Designing a minibinder against the prophage CP4-57 regulatory protein AlpA

The starting design is a 71-residue, three-helix minibinder that lays its first and third helices against AlpA from Enterobacterales. All structures and binding effects described here come from computational prediction, not from experiment.

Target: MIETFDDFLSETVPDGFGGMSERRYVWSHLRIEQARKVWLAAQRAAKANRQQTEATFDATRFMGYEEMEKRLNKSRTTIWRMIKKGEFPKPKVTKGGLFLGWSEESYNRWVELQNN

Starting design: SMSELEKVYSQLEVVLKALEELLDEADSKKGKKALKKAIKKIRKEMKKIKDSGKYVNFNAIVLDVLRILMA

The binder's first helix follows a long target helix, with Lys7 and Gln11 near target Asn49, Val14 and Val15 over target Ala41, Ala42 and Ala45, and Leu19 against target Val38. From the third helix, Leu66 nestles among target Phe5, Phe8, Ala35, Val38 and Trp39, and Arg67 forms a salt bridge with target Glu11. In the binder's tail, Met70 occupies a pocket lined by target Phe8, Arg23, Trp27, Arg31, Ile32 and Ala35. Every mutation is made in the binder, starting from the best design so far, the parent sequence.

With glutamine in place of Glu13, aspartate in place of Lys30 and serine in place of Gly31, the binder is predicted to hold the target more firmly. Ser31 gains a hydrogen bond to target Gln34, while Asp30 only grazes target Arg31 and Gln13 makes no lasting contact. The new hydroxyl may help, though its effect is not isolated. All three mutations are carried forward.

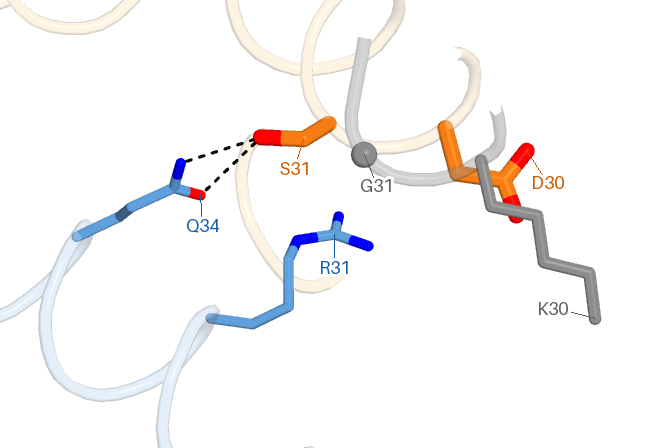
Serine in place of Gly31 and aspartate in place of Lys30, with old side chains gray, new ones orange, and target Arg31 and Gln34 blue. The close-ups each come from a single predicted structure, whose polar contacts are dashed; a bond that most other predictions lack is treated as absent in the text.

Following the introduction of threonine in place of Ile49, predicted binding is essentially unaltered. Neither side chain engages the target from this spot on the second helix. Binder Lys7 gains a hydrogen bond to target Thr53, but the parent sequence stays.

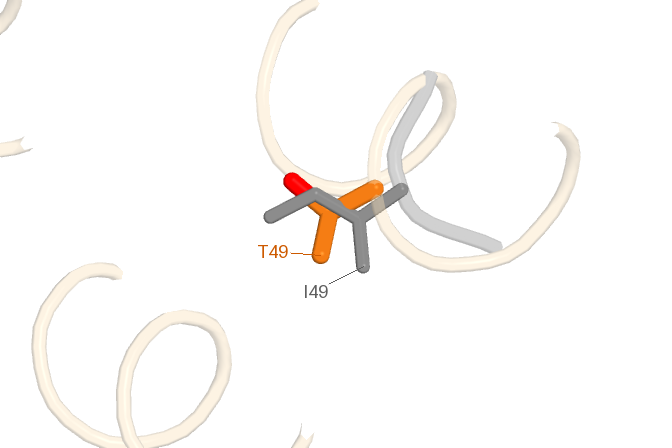
Threonine in place of Ile49, with no target residue near enough to draw.

The design with arginine in place of Gln11, methionine in place of Val15 and valine in place of Ile49 is expected to bind far more weakly than the parent sequence. Arg11 extends beyond target Ala45 to Ala46 and Asn49, Met15 still meets target Ala42, and Val49 stays out of contact. The binder shifts, perhaps because longer side chains disturb the close fit of the helices, and the design is dropped.

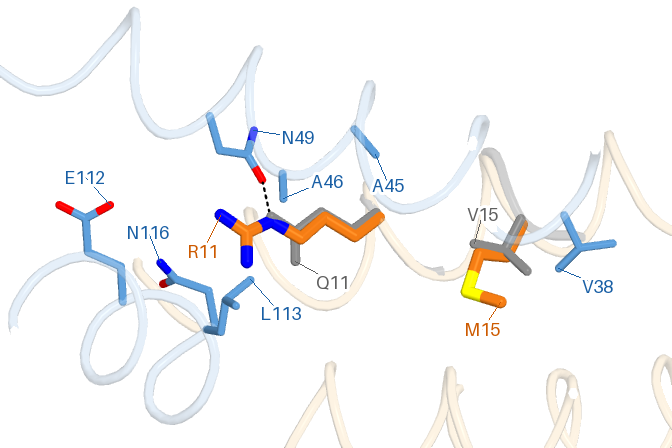
Arginine in place of Gln11 and methionine in place of Val15, near target Val38, Ala45, Ala46 and Asn49.

Versus the parent sequence, the design with alanine in place of Lys50 is predicted to be an equally good binder. Neither residue has a steady partner on the target, and the mutation is not kept.

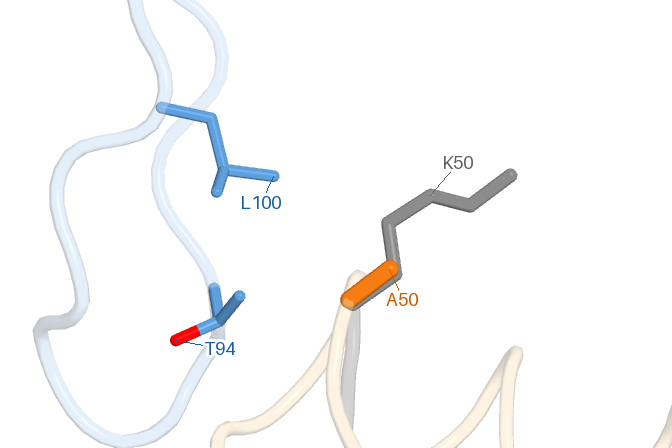
Alanine in place of Lys50, with target Thr94 and Leu100.

With valine in place of Leu35 and phenylalanine in place of both Leu63 and Leu66, the modelled binder holds the target far less firmly. These leucines respectively brushed target Gln34, met target Ile2 and filled the hollow by target Trp39. The design cannot be placed reliably and is discarded; crowding of that hollow is one possible cause.

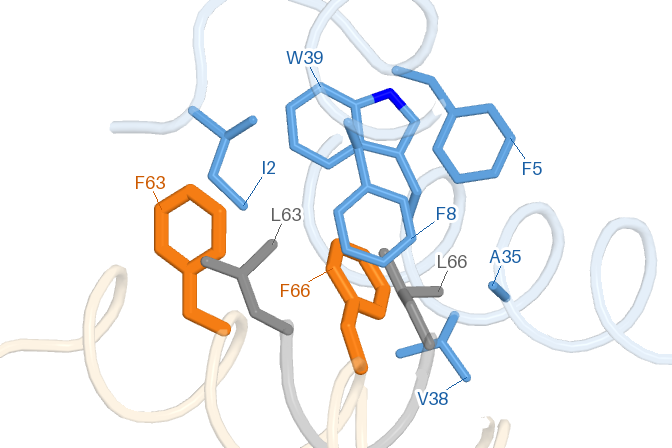
Phenylalanine in place of Leu63 and Leu66, with target Ile2, Phe5, Phe8 and Trp39.

Following the introduction of phenylalanine in place of Leu35, predicted binding is enhanced. The ring rests against target Gln34, which leucine hardly reached, so it probably fills a gap at the edge of the interface. Binder Ser31 now hydrogen-bonds to target Arg31, and binder Met70 adds a contact with target Leu9 and a backbone hydrogen bond to target Arg23. Phe35 joins the parent sequence.

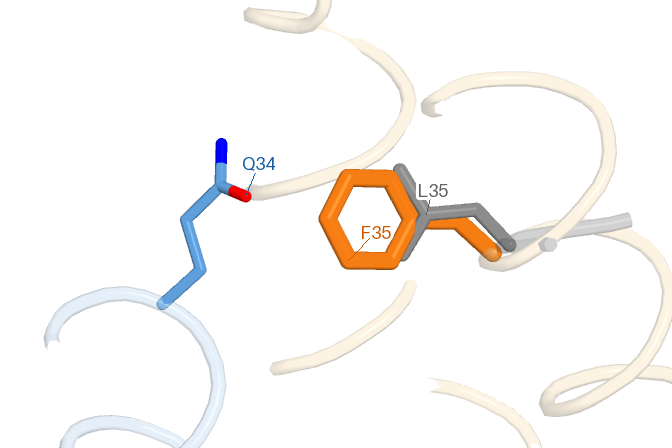
Phenylalanine in place of Leu35, beside target Gln34.

The design with alanine in place of Glu6, glutamine in place of Lys7 and methionine in place of Gln11 is expected to bind on par with the parent sequence. Met11 adds contact with target Ala46, Gln7 trades a backbone hydrogen bond to target Asn49 for a bond to target Thr53, and position 6 stays clear. Gains and losses may cancel, and nothing is kept.

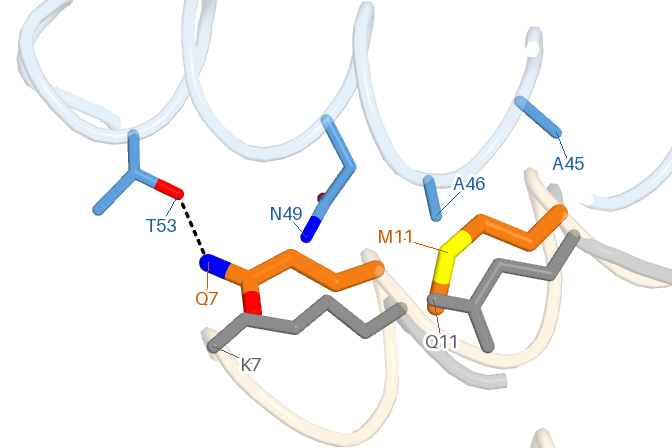
Methionine in place of Gln11 and glutamine in place of Lys7, with target Ala45, Ala46, Asn49 and Thr53.

Versus the parent sequence, the design with isoleucine in place of Leu19, tyrosine in place of Asp51 and glutamate in place of Met70 is predicted to be much the weaker binder. Ile19 still meets target Val38, and Tyr51 has no partner. Glu70 forms a salt bridge with target Arg23 but gives up target Phe8, Leu9, Ile32 and Ala35. An ion pair seems poor payment for an emptied hydrophobic pocket, and the parent sequence stands.

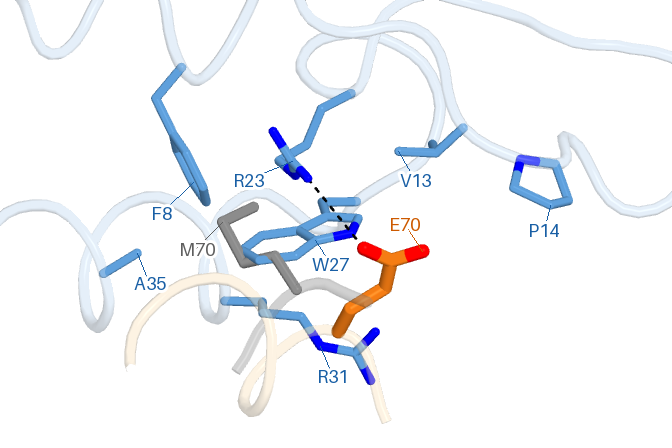
Glutamate in place of Met70, with target Phe8, Arg23, Trp27 and Arg31.

With aspartate in place of Ala71, the binder is computed to hold the target far less firmly. This terminal residue loses its backbone hydrogen bond to target Trp27, and the bonds from binder Ser31 to target Arg31 and binder Met70 to target Arg23 also go. An extra carboxylate, which prefers water, may unseat the tail. Alanine stays.

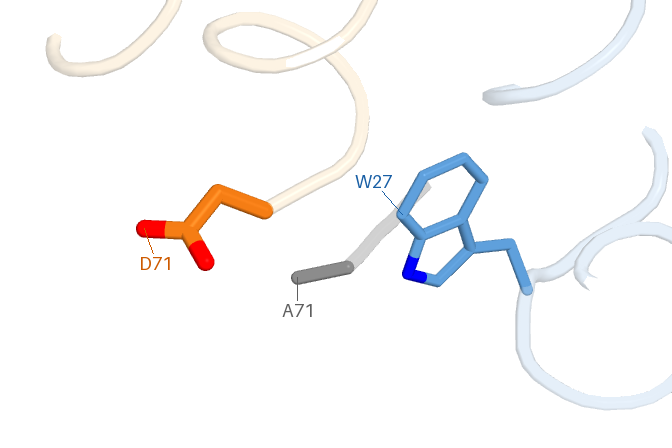
Aspartate in place of Ala71, beside target Trp27.

Following the introduction of histidine in place of Leu66, predicted binding is sharply reduced. Leucine sat among target Phe8, Ala35, Val38 and Trp39, whereas histidine yields no dependable arrangement of the complex. A flat, polar ring presumably suits this greasy hollow badly, and leucine is retained.

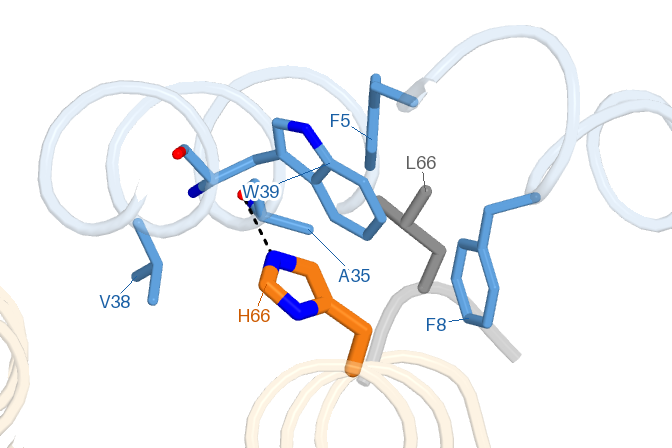
Histidine in place of Leu66, with target Phe5, Phe8, Ala35, Val38 and Trp39.

The design with leucine in place of Val15, arginine in place of Phe58 and alanine in place of Arg67 is expected to bind far more weakly than the parent sequence. Val15 and Phe58 covered target Ala42, and Arg67 paired with target Glu11. The new placement is uncertain, so added bulk, a charge on a nonpolar patch or the missing salt bridge could each be responsible. None is kept.

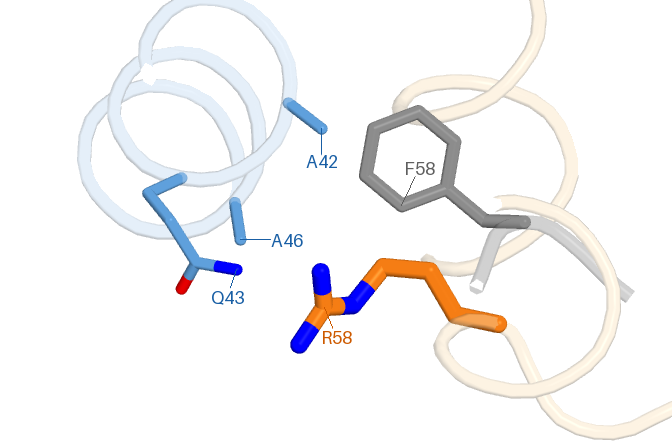
Arginine in place of Phe58, with target Ala42, Gln43 and Ala46.

Versus the parent sequence, the design with methionine in place of Lys7, glycine in place of Gln11 and aspartate in place of Leu63 is predicted to be the weaker binder. The binder shifts, with Met7 reaching target Gln52 and Asp63 bonding to the backbone of target Ile2. Gly11, however, loses target Asn49, only skims target Ala45 and may loosen its own helix. The design is set aside.

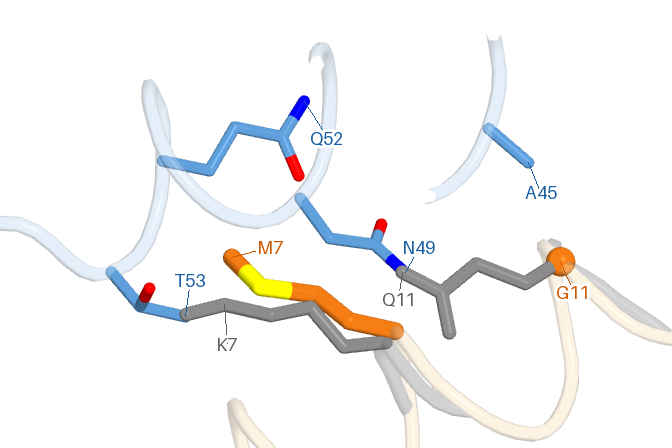
Methionine in place of Lys7 and glycine in place of Gln11, with target Ala45, Asn49, Gln52 and Thr53.

With aspartate in place of Met2, leucine in place of Phe35 and proline in place of Ala71, the modelled binder holds the target about as firmly. Leu35 largely lets go of target Gln34, while Pro71 lies against target Trp27, which may compensate. Position 2 makes no steady contact, and the parent sequence is unchanged.

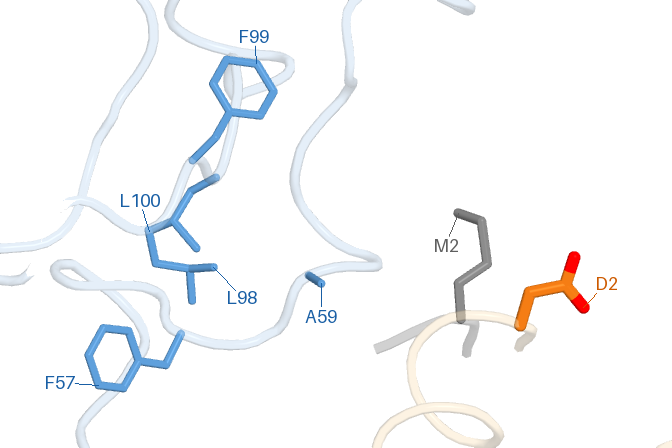
Aspartate in place of Met2, with target Phe57, Ala59, Leu98, Phe99 and Leu100.

Following the introduction of arginine in place of Lys50, predicted binding is much the same. The charge is preserved and the position remains outside the interface, as it did with alanine. Lysine stays.

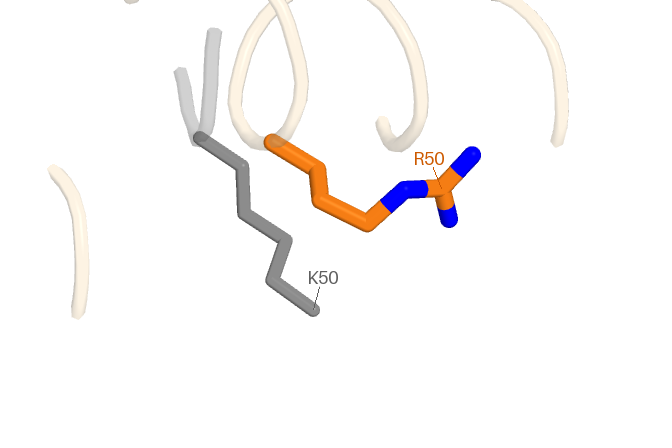
Arginine in place of Lys50, with no target residue close enough to show.

The design with glutamate in place of Met2, isoleucine in place of Ser3 and glutamine in place of Lys7 is expected to bind on par with the parent sequence. Gln7 hydrogen-bonds to target Asn49 and Thr53, Ile3 grazes that threonine, and Glu2 stays free. Such peripheral bonds compete with water and probably add little. The mutations are not adopted.

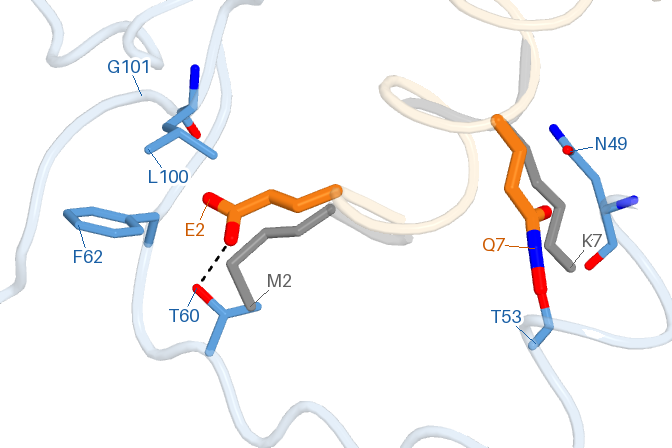
Glutamate in place of Met2 and glutamine in place of Lys7, with target residues including Asn49 and Thr53.

Versus the parent sequence, the design with methionine in place of both Gln11 and Arg43 and proline in place of Ala71 is predicted to be the stronger binder. The binder shifts, Met11 adds target Ala46 to its contacts, and Pro71 leans on target Trp27 while keeping the backbone hydrogen bond. Added nonpolar contact is a plausible reason, but Met11 and Pro71 each appeared in a tied design, and Met43, though out of contact, cannot be excluded. All three are carried forward.

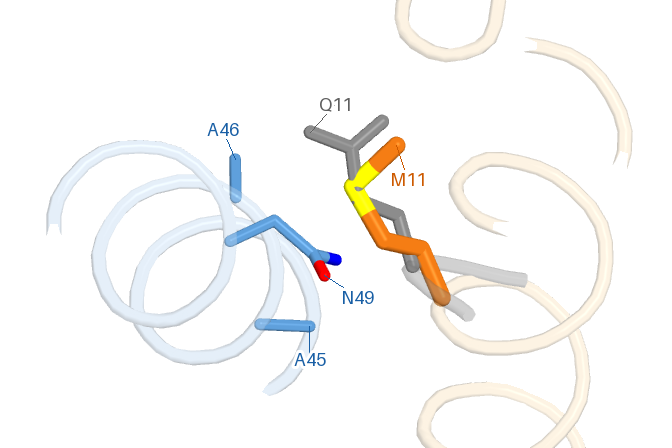
Methionine in place of Gln11, with target Ala45, Ala46 and Asn49.

With asparagine in place of Val14, tyrosine in place of Phe35 and phenylalanine in place of Met70, the binder is predicted to hold the target far less firmly. It docks differently: Asn14 bonds to the backbone of target Ala45 but leaves target Ala41, Tyr35 leaves target Gln34, and Phe70 loses target Phe8, Arg23 and Ile32. A rigid ring may not follow the pocket as methionine does. The design is dropped.

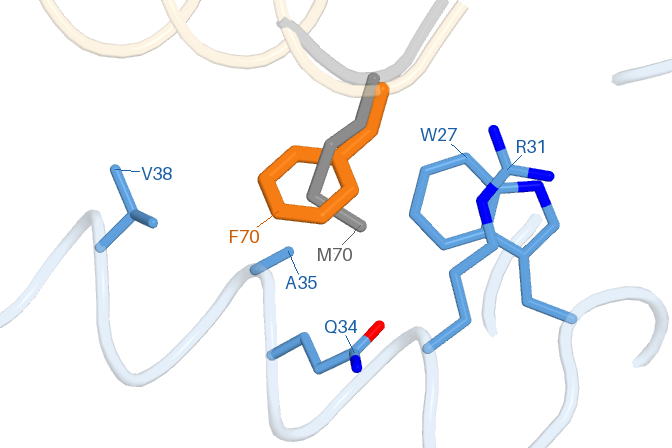
Phenylalanine in place of Met70, with target Trp27, Arg31, Gln34, Ala35 and Val38.

Following the introduction of histidine in place of Leu19, alanine in place of Ser31 and leucine in place of Arg67, predicted binding is greatly reduced. The old residues engaged target Val38, Arg31 and Glu11, respectively. No trustworthy complex emerges, possibly because a nonpolar contact, a hydrogen bond and a salt bridge are disturbed together. The parent sequence remains.

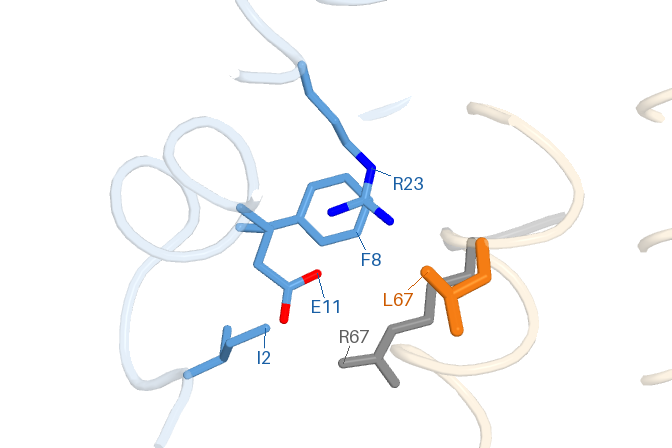
Leucine in place of Arg67, overlaid on the earlier pose with target Ile2, Phe8, Glu11 and Arg23.

The design with glutamate in place of both Met11 and Arg67 and isoleucine in place of Val14 is expected to bind far more weakly than the parent sequence. Its placement is unresolved, but in the old arrangement one carboxylate would face target Ala45 and Ala46, and the other would likely repel target Glu11. Isoleucine's effect near target Ala41 cannot be separated out, and none is kept.

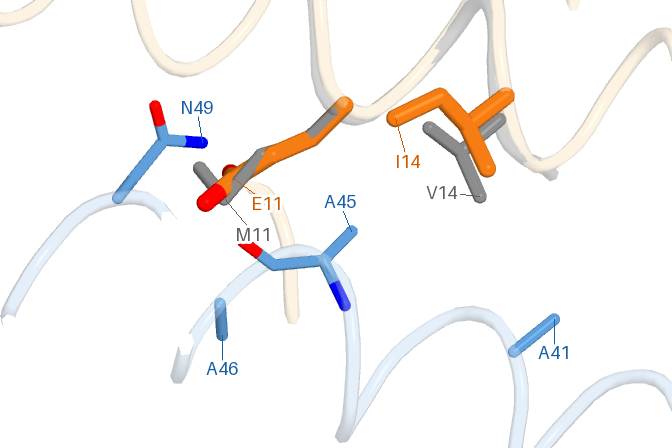
Glutamate in place of Met11 and isoleucine in place of Val14, overlaid on the earlier pose with target Ala41, Ala45, Ala46 and Asn49.

The best design overall carries Met11, Gln13, Asp30, Ser31, Phe35, Met43 and Pro71. Its interface is modelled with confidence, and it is predicted to bind far better than the starting design.

Final design: SMSELEKVYSMLQVVLKALEELLDEADSKDSKKAFKKAIKKIMKEMKKIKDSGKYVNFNAIVLDVLRILMP

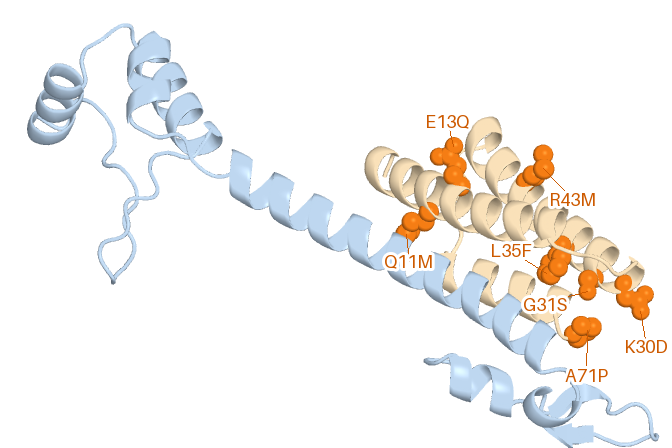
The final complex, with the target pale blue, the binder pale orange and side chains that differ from the start as orange spheres.

The predictions favor a binder anchored by Leu66 in the hollow beside target Trp39 and flexible Met70 in the pocket beside target Trp27. Nonpolar side chains at binder positions 14, 15, 19, 58 and 62 cover the target's alanine-rich helix, and binder Arg67 answers target Glu11, although it was only ever changed alongside other residues. At the edges, the predictions favor binder Phe35 against target Gln34 and, on less direct evidence, Ser31, Met11 and Pro71. Binder positions 2, 7, 49 and 50 appear tolerant. The clearest things to avoid in the binder are histidine at 66 and aspartate at 71; the combined mutations also argue against charge at 11, 58 or 70 and phenylalanine at either anchor.